Client: My target is a plant protein containing an O-methyltransferase dimerisation domain. What is its site like for a 72-residue minibinder?

Target sequence: MGSEVRASHELLQAQAHIWNHIFSFINSMSLKCAVQLGIPDVIQKHGQPITLSELVSALPISPTKAHFIPRLMRILVHSGFFAQESLSGGEQGYVLTDASALLLKDNPMSPRPFLLAMLNPILTDPWQYLTTWFQNDFPKIRRFMWCMG

Starting binder: SKLSYFEDQAELQVALFEFVDGREVLEVFKEHFGDSDPEIAKIIKEAKKKDDRKAYKKALEKIFKYYIKKFS

A model of the two together, with the target as the first chain:
């Protein structure tokens, strides 16, 4: 009984670990998107917890995509970049955490430029060839990329 | 440790430099940093003077080394 329960718990933890690695890419792109949309800066400018409707109204997004913002924010709340606080009247509002405060445009110590550079396709696309790199001394992509330089 | 982990990630990124135009990489860094970080600006300027593939790869190595220390 105890060892069977423990083995099942360890298997669930192993599955979750794999799942988290499969979707780490999405967590990074969600963060990049929030920074590019200016979500940390909009929240700071608001000066108090910002409601979902207030946030959506302040963002440079298509009105037809507004209903996806709560999904984006849920990912980023779970990742610790934003938090939710109750407002008077019971409605929830988003606030910065220490992590997203570091990503403000006006923060001179910000890792924001590094985040944007590292998550640029120029920097991320080569990772698709990591397996090829291990398997080959002269990968096919090397000739293409080298000749373009 | 986290420092060692980030160093491994940086080493793999540099190794994958074979699949990217180093001038494009440095232009991405220049676009997002501009002149706001004098060390990054110096690294890019020195690489552009030499203007060869080896210099661009070394500049990327220097940028990662600098920022791993800065954020660790």

Consultant: The site is mostly helical and rich in aromatic and aliphatic side chains. All structures and effects discussed here come from computational prediction, and real binding may differ. Residues numbered above 100 are the target's, and the rest are the binder's. Each mutant is compared with the parent, the best design so far.

Client: What does L16I/F29M/F64Y do? In the binder's first helix, L16 touches target P126, W127, L130 and W133. F29, in the second, meets F114, A117 and L123, and F64, in the fourth, meets F114 and M118.

Consultant: This mutant is predicted to diminish binding. I16 and Y64 keep their partners, but M29 reaches only M118, and V28 loses L123. Thinner packing around position 29 may be responsible, though no replacement is isolated.

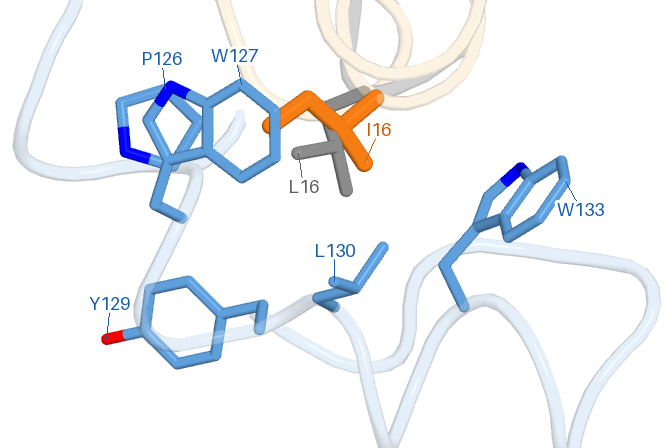
L16I, with the old side chain gray, the new one orange, and target residues including P126, W127 and W133 blue. Dashes in these pictures mark polar contacts in a single prediction; a bond that most other predictions lack is treated as absent in the text.

Client: And L16Y/V28F/F71M? L16 lies against W127 and W133, V28 in the second helix covers A117, N120, I122 and L123, and F71 in the fourth touches P111.

Consultant: Affinity is expected to fall sharply. The binder can no longer be placed reliably, so there are no contacts to interpret. Either new ring might crowd the interface.

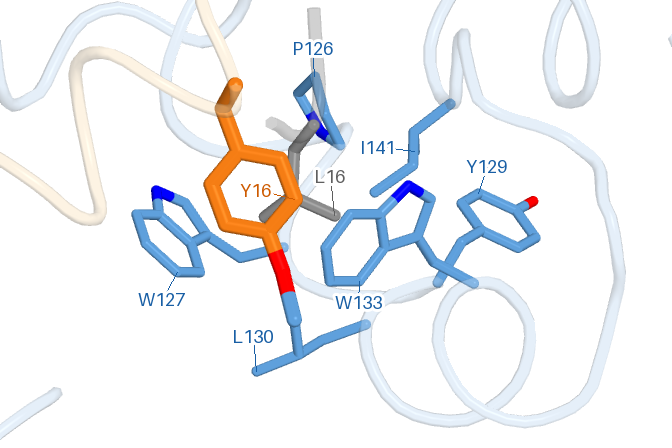
L16Y beside target P126, W127, L130 and W133.

Client: What about V20S, in the loop after the first helix? The valine rests on P126.

Consultant: The modelled interaction gets stronger, and this mutant becomes the parent. S20 only grazes I122 and P126, so added packing is not the explanation. A small polar residue may suit the loop better.

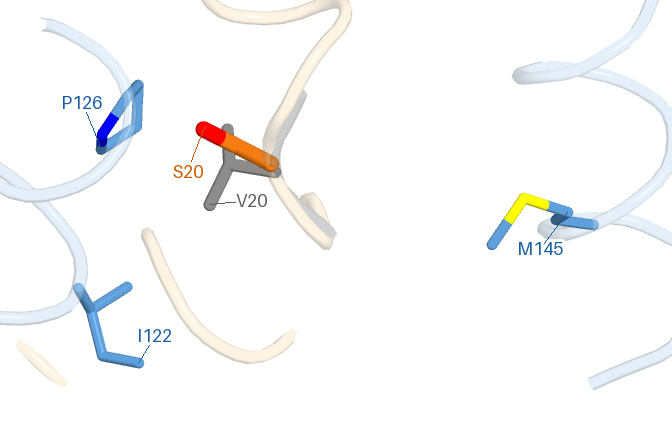
V20S near target I122 and P126.

Client: How does V28A fare, given that valine's contacts with A117, N120, I122 and L123?

Consultant: It is expected to reduce affinity. Alanine retains only N120, and is probably too short to cover the hydrophobic side chains nearby.

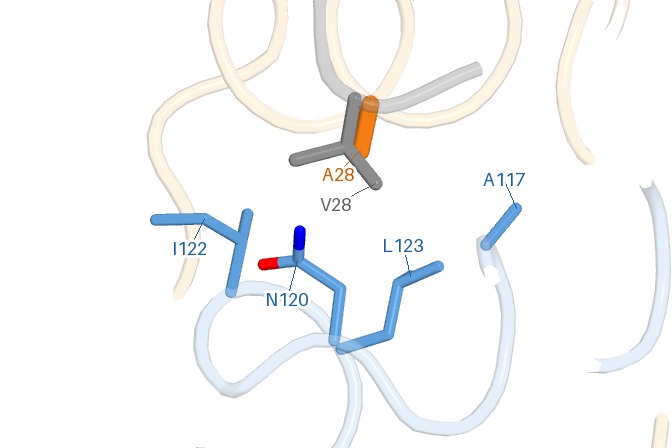
V28A facing target A117, N120, I122 and L123.

Client: What happens with E24Y/F71W? E24, in the second helix, leans on I122, and F71 on P111.

Consultant: The pair is predicted to diminish binding. Y24 still meets I122, while W71 keeps P111 and adds F114. These contacts don't explain the loss.

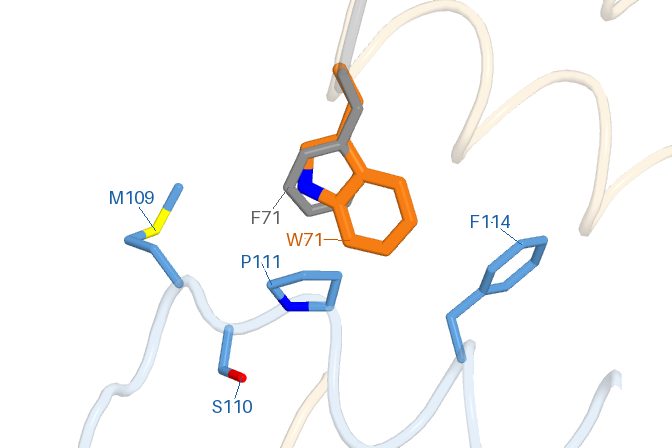
F71W near target P111 and F114.

Client: And Y67E/F71L? These rings in the fourth helix touch F114 and P111, respectively.

Consultant: Together they are expected to enhance affinity, so both replacements join V20S in the parent. E67 stays against F114, while L71 has no lasting target contact. This end of the helix apparently needs neither ring, though either replacement could supply the gain.

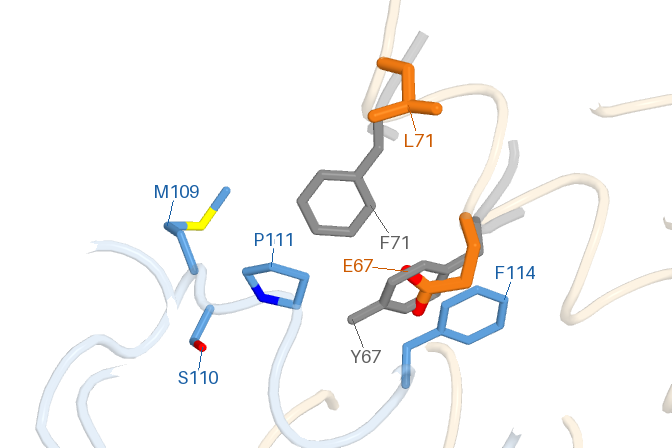
Y67E/F71L beside target P111 and F114.

Client: What of L16V/V25I? L16 sits among P126, W127, L130 and W133, and V25 in the second helix touches L123.

Consultant: The modelled interaction gets much weaker. I25 keeps L123 and F19 picks up T132, but V16 loses W133. Valine may be too short to fill that pocket, although V25I could contribute.

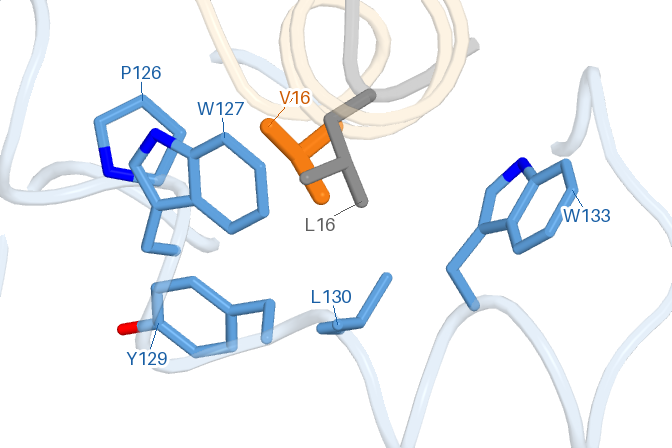
L16V among target P126, W127, L130 and W133.

Client: How about Q13V/V28L/R53W? Q13, in the first helix, hydrogen-bonds to the L123 backbone and to W127, which it also lies against. V28 covers the patch around I122, and R53, in the fourth helix, has no stable partner in this parent.

Consultant: A large drop in affinity is expected. The binder shifts, and V13 touches M118 and W127 without either hydrogen bond. L28 keeps the same neighbours, and W53 finds no lasting contact. Those bonds may help position the binder, but three replacements blur the cause.

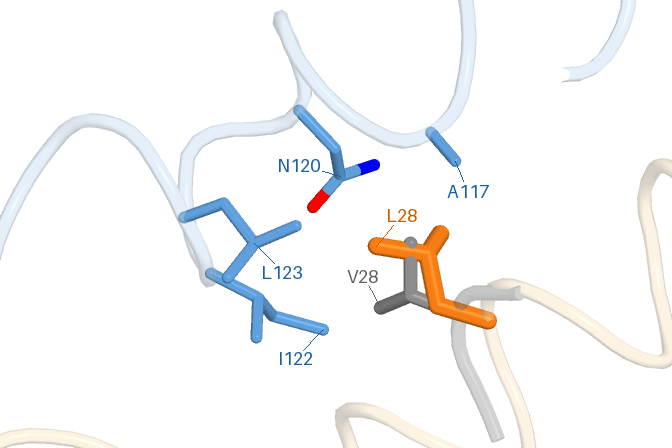
V28L beside target A117, N120, I122 and L123.

Client: And Q13L/L16M/F19W? Q13 makes those hydrogen bonds, L16 occupies its pocket, and loop residue F19 touches P126, Y129, W133 and W146.

Consultant: This mutant is predicted to diminish binding greatly. L13 touches W127 but loses the bonds, M16 keeps its partners, and W19 trades its whole patch for P139. New contacts from binder L12 and F17 apparently cannot compensate. Positions 13 and 19 are both plausible causes.

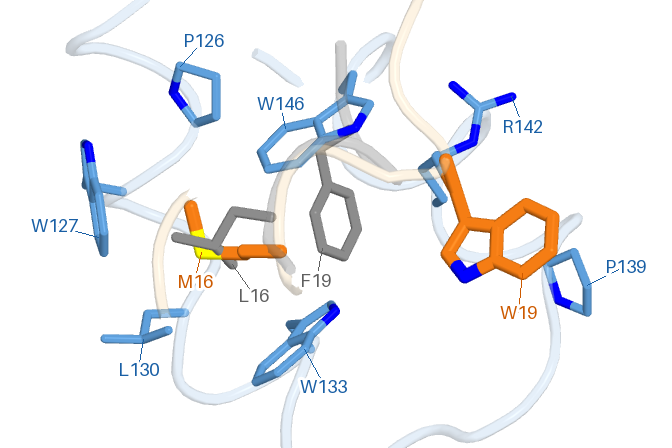
L16M/F19W with target P126, W127, W133 and P139.

Client: What does F19M do alone, replacing the ring that meets P126, Y129, W133 and W146?

Consultant: The modelled interaction weakens. Methionine holds Y129 and W133 and gains F138, but gives up P126 and W146. A flat ring probably fits this proline and aromatic surface better than a flexible chain.

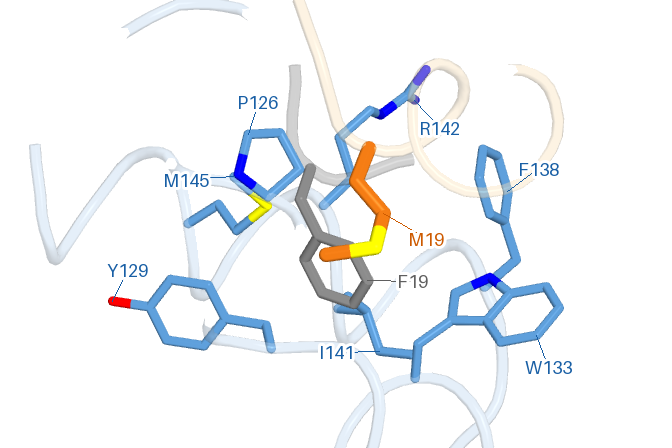
F19M near target P126, Y129, W133 and F138.

Client: And E24N, where the glutamate lies along I122?

Consultant: Reduced affinity is expected. N24 still touches I122, so the contacts offer no clear reason. Asparagine's poor helix-forming tendency might matter.

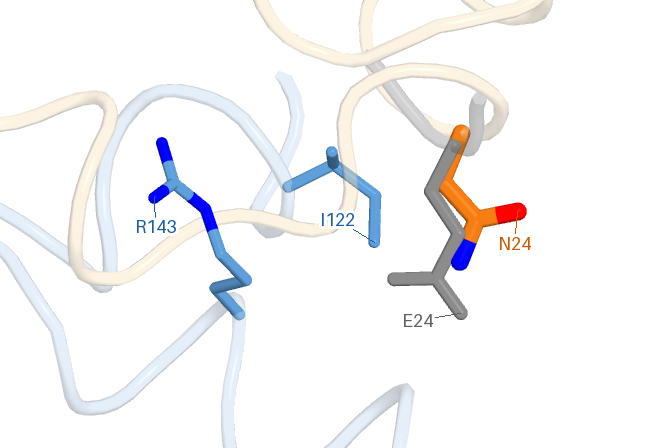
E24N with target I122 and R143.

Client: How does V28L/F33Y/R53L compare? V28 covers the I122 patch, F33 in the same helix meets P113 and F114, and R53 lacks a regular partner.

Consultant: It is predicted to diminish binding. L28 and Y33 keep their neighbours, L53 reaches W146, Q13 adds packing against L123, and E18 and S20 gain backbone hydrogen bonds to R142. The extra contacts leave the loss unexplained.

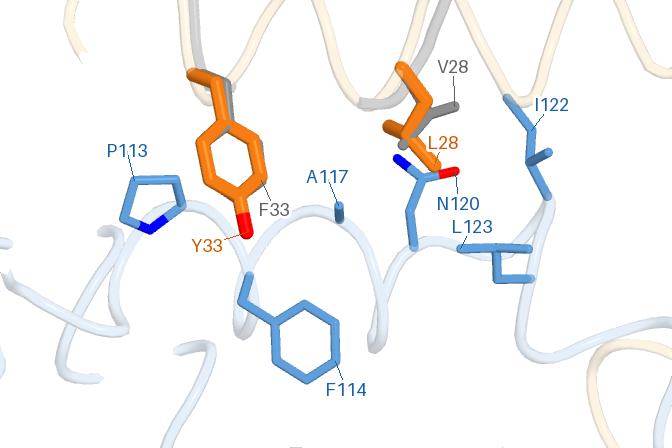
V28L/F33Y against target P113, F114, I122 and L123.

Client: What about R53E, reversing the charge of a residue with no consistent target contact?

Consultant: The modelled interaction gets weaker. E53 also lacks a steady partner, while binder E18 gains contact with W133. The cause is unclear, though longer-range electrostatics could be involved.

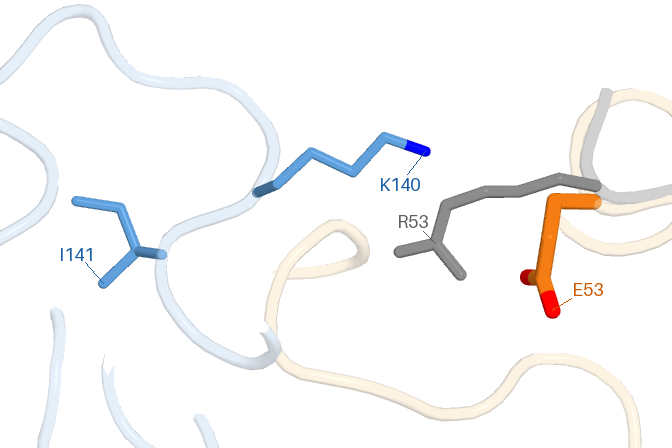
R53E with target K140 and I141.

Client: And L16W, in the pocket lined by P126, W127, L130 and W133?

Consultant: That replacement is expected to reduce affinity severely. No dependable bound arrangement emerges. Tryptophan is probably too bulky, which would fit the earlier mutant containing L16Y.

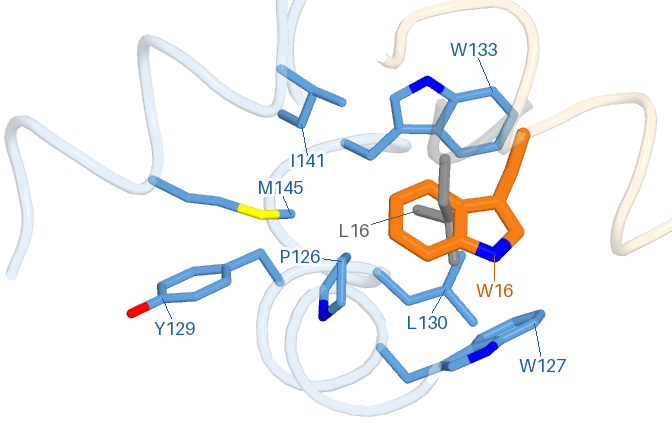
L16W among target P126, W127, L130 and W133.

Client: What comes of Q13F, at the glutamine that bonds to W127 and the L123 backbone?

Consultant: Predicted binding falls steeply. The ring touches M118, L123 and W127 but makes neither hydrogen bond. As with the valine and leucine mutants here, hydrophobic contact seems a poor substitute for directional polar bonds.

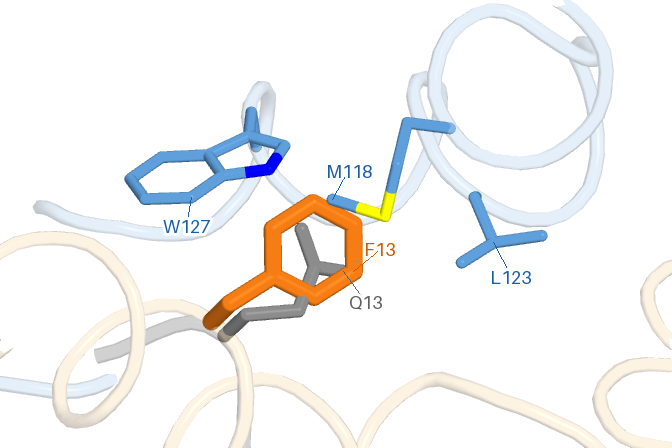
Q13F beside target M118, L123 and W127.

Client: How about L16V/F19M? Both original residues touch P126 and W133, with L16 also on W127 and L130, and F19 on Y129 and W146.

Consultant: The modelled interaction becomes far weaker. V16 keeps only P126 and W127, and M19 meets Y129, W133 and F138. Since F19M alone costs less, an underfilled pocket at position 16 probably adds to the damage.

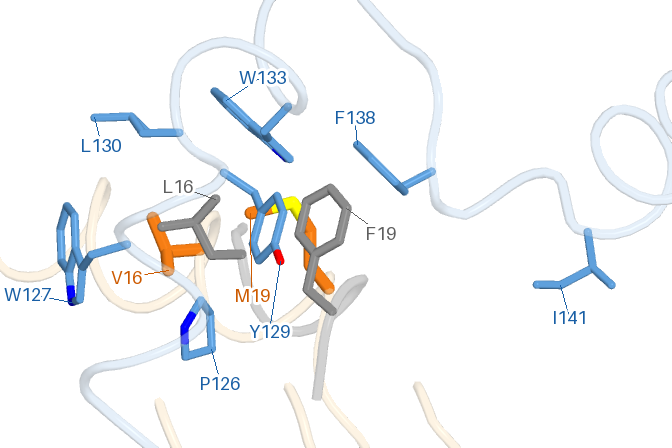
L16V/F19M with target P126, W127, Y129, L130 and W133.

Client: And E18V? This loop glutamate only brushes W133.

Consultant: Expected affinity is essentially unchanged, and the parent stays. V18 skims W133, F138 and I141, probably too lightly to bury much hydrophobic surface.

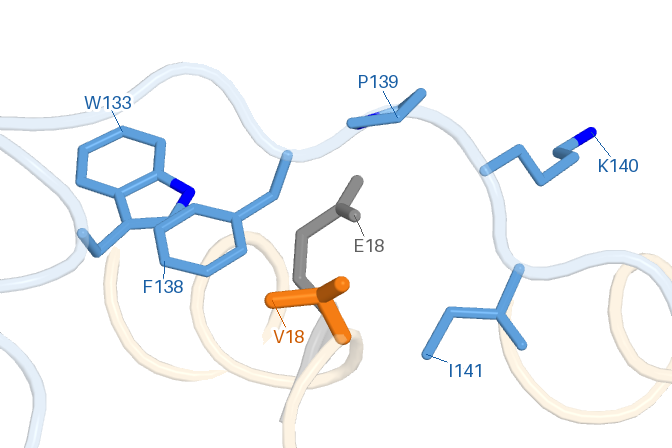
E18V near target W133, F138 and I141.

Client: What does E18P/E24K/H32E do? E18 brushes W133, E24 touches I122, and H32 in the second helix meets P113, L116 and A117.

Consultant: It is predicted to boost binding, and all three replacements enter the parent. K24 and E32 keep the same partners, P18 has no persistent contact, and binder A15 gains a backbone hydrogen bond to W133. Proline might steady the turn out of the first helix, or the altered charges might help, but their shares cannot be separated.

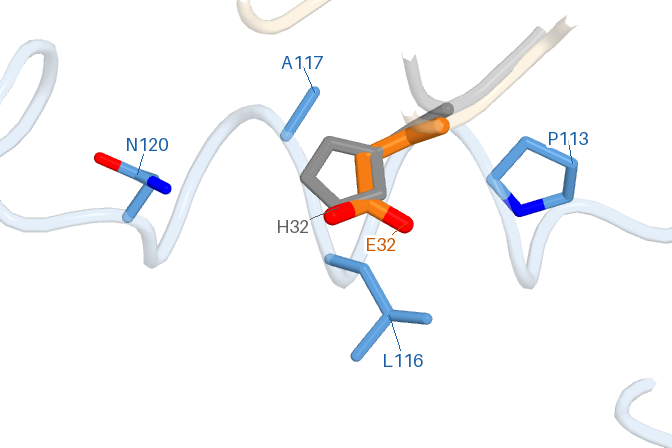
H32E beside target P113, L116 and A117.

Client: And F19Y? In this parent, F19 touches P126, Y129, W133 and F138.

Consultant: The modelled interaction stays about the same, so F19 remains. Tyrosine loses F138 but keeps the others, suggesting that the ring matters and the hydroxyl adds little.

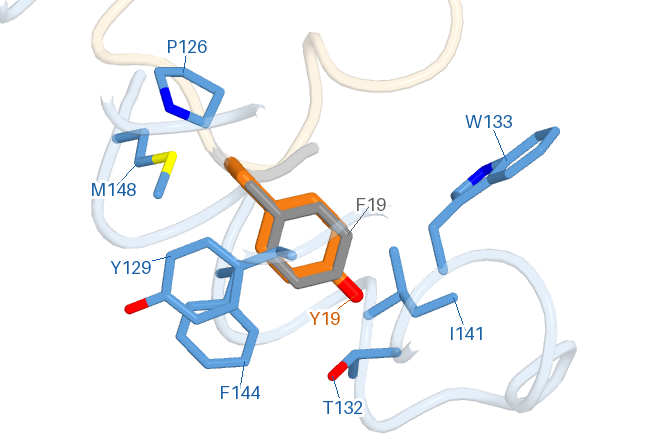
F19Y against target P126, Y129 and W133.

Client: Which design comes out best overall?

Consultant: The one carrying E18P/V20S/E24K/H32E/Y67E/F71L. It is predicted to bind far better than the starting binder, with a confidently modelled interface.

Its sequence: SKLSYFEDQAELQVALFPFSDGRKVLEVFKEEFGDSDPEIAKIIKEAKKKDDRKAYKKALEKIFKYEIKKLS

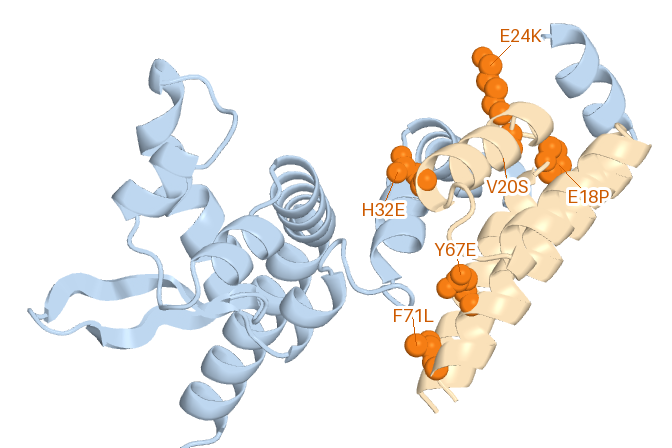
The whole final complex, with the target pale blue, the binder pale orange and the replaced side chains as orange spheres.

Client: So what does this target want from a binder?

Consultant: The predictions favor a hydrophobic interface with a polar anchor, binder Q13, bonded to target W127 and the L123 backbone. Beside it, they favor leucine at 16 in the P126, W127, L130 and W133 pocket, and phenylalanine or tyrosine at 19 against Y129 and W133. Valine at 28 suits the patch around I122. Binder L12, A15, V25, F29, F33 and F64 complete the packing, though none is tested alone.

Around that core, the predictions favor serine at 20 and, as combinations, E67 with L71 and P18 with K24 and E32. Long charged side chains can evidently lie against the hydrophobic rim.

They argue against hydrophobic replacements at 13, aromatic residues or valine at 16, methionine at 19, asparagine at 24, alanine at 28 and glutamate at 53. Tryptophan at 19 and larger residues at 28 are also doubtful, though they appear only in combinations. Preserving the hydrogen bonds and close fit of the core counts for more in these predictions than adding contacts.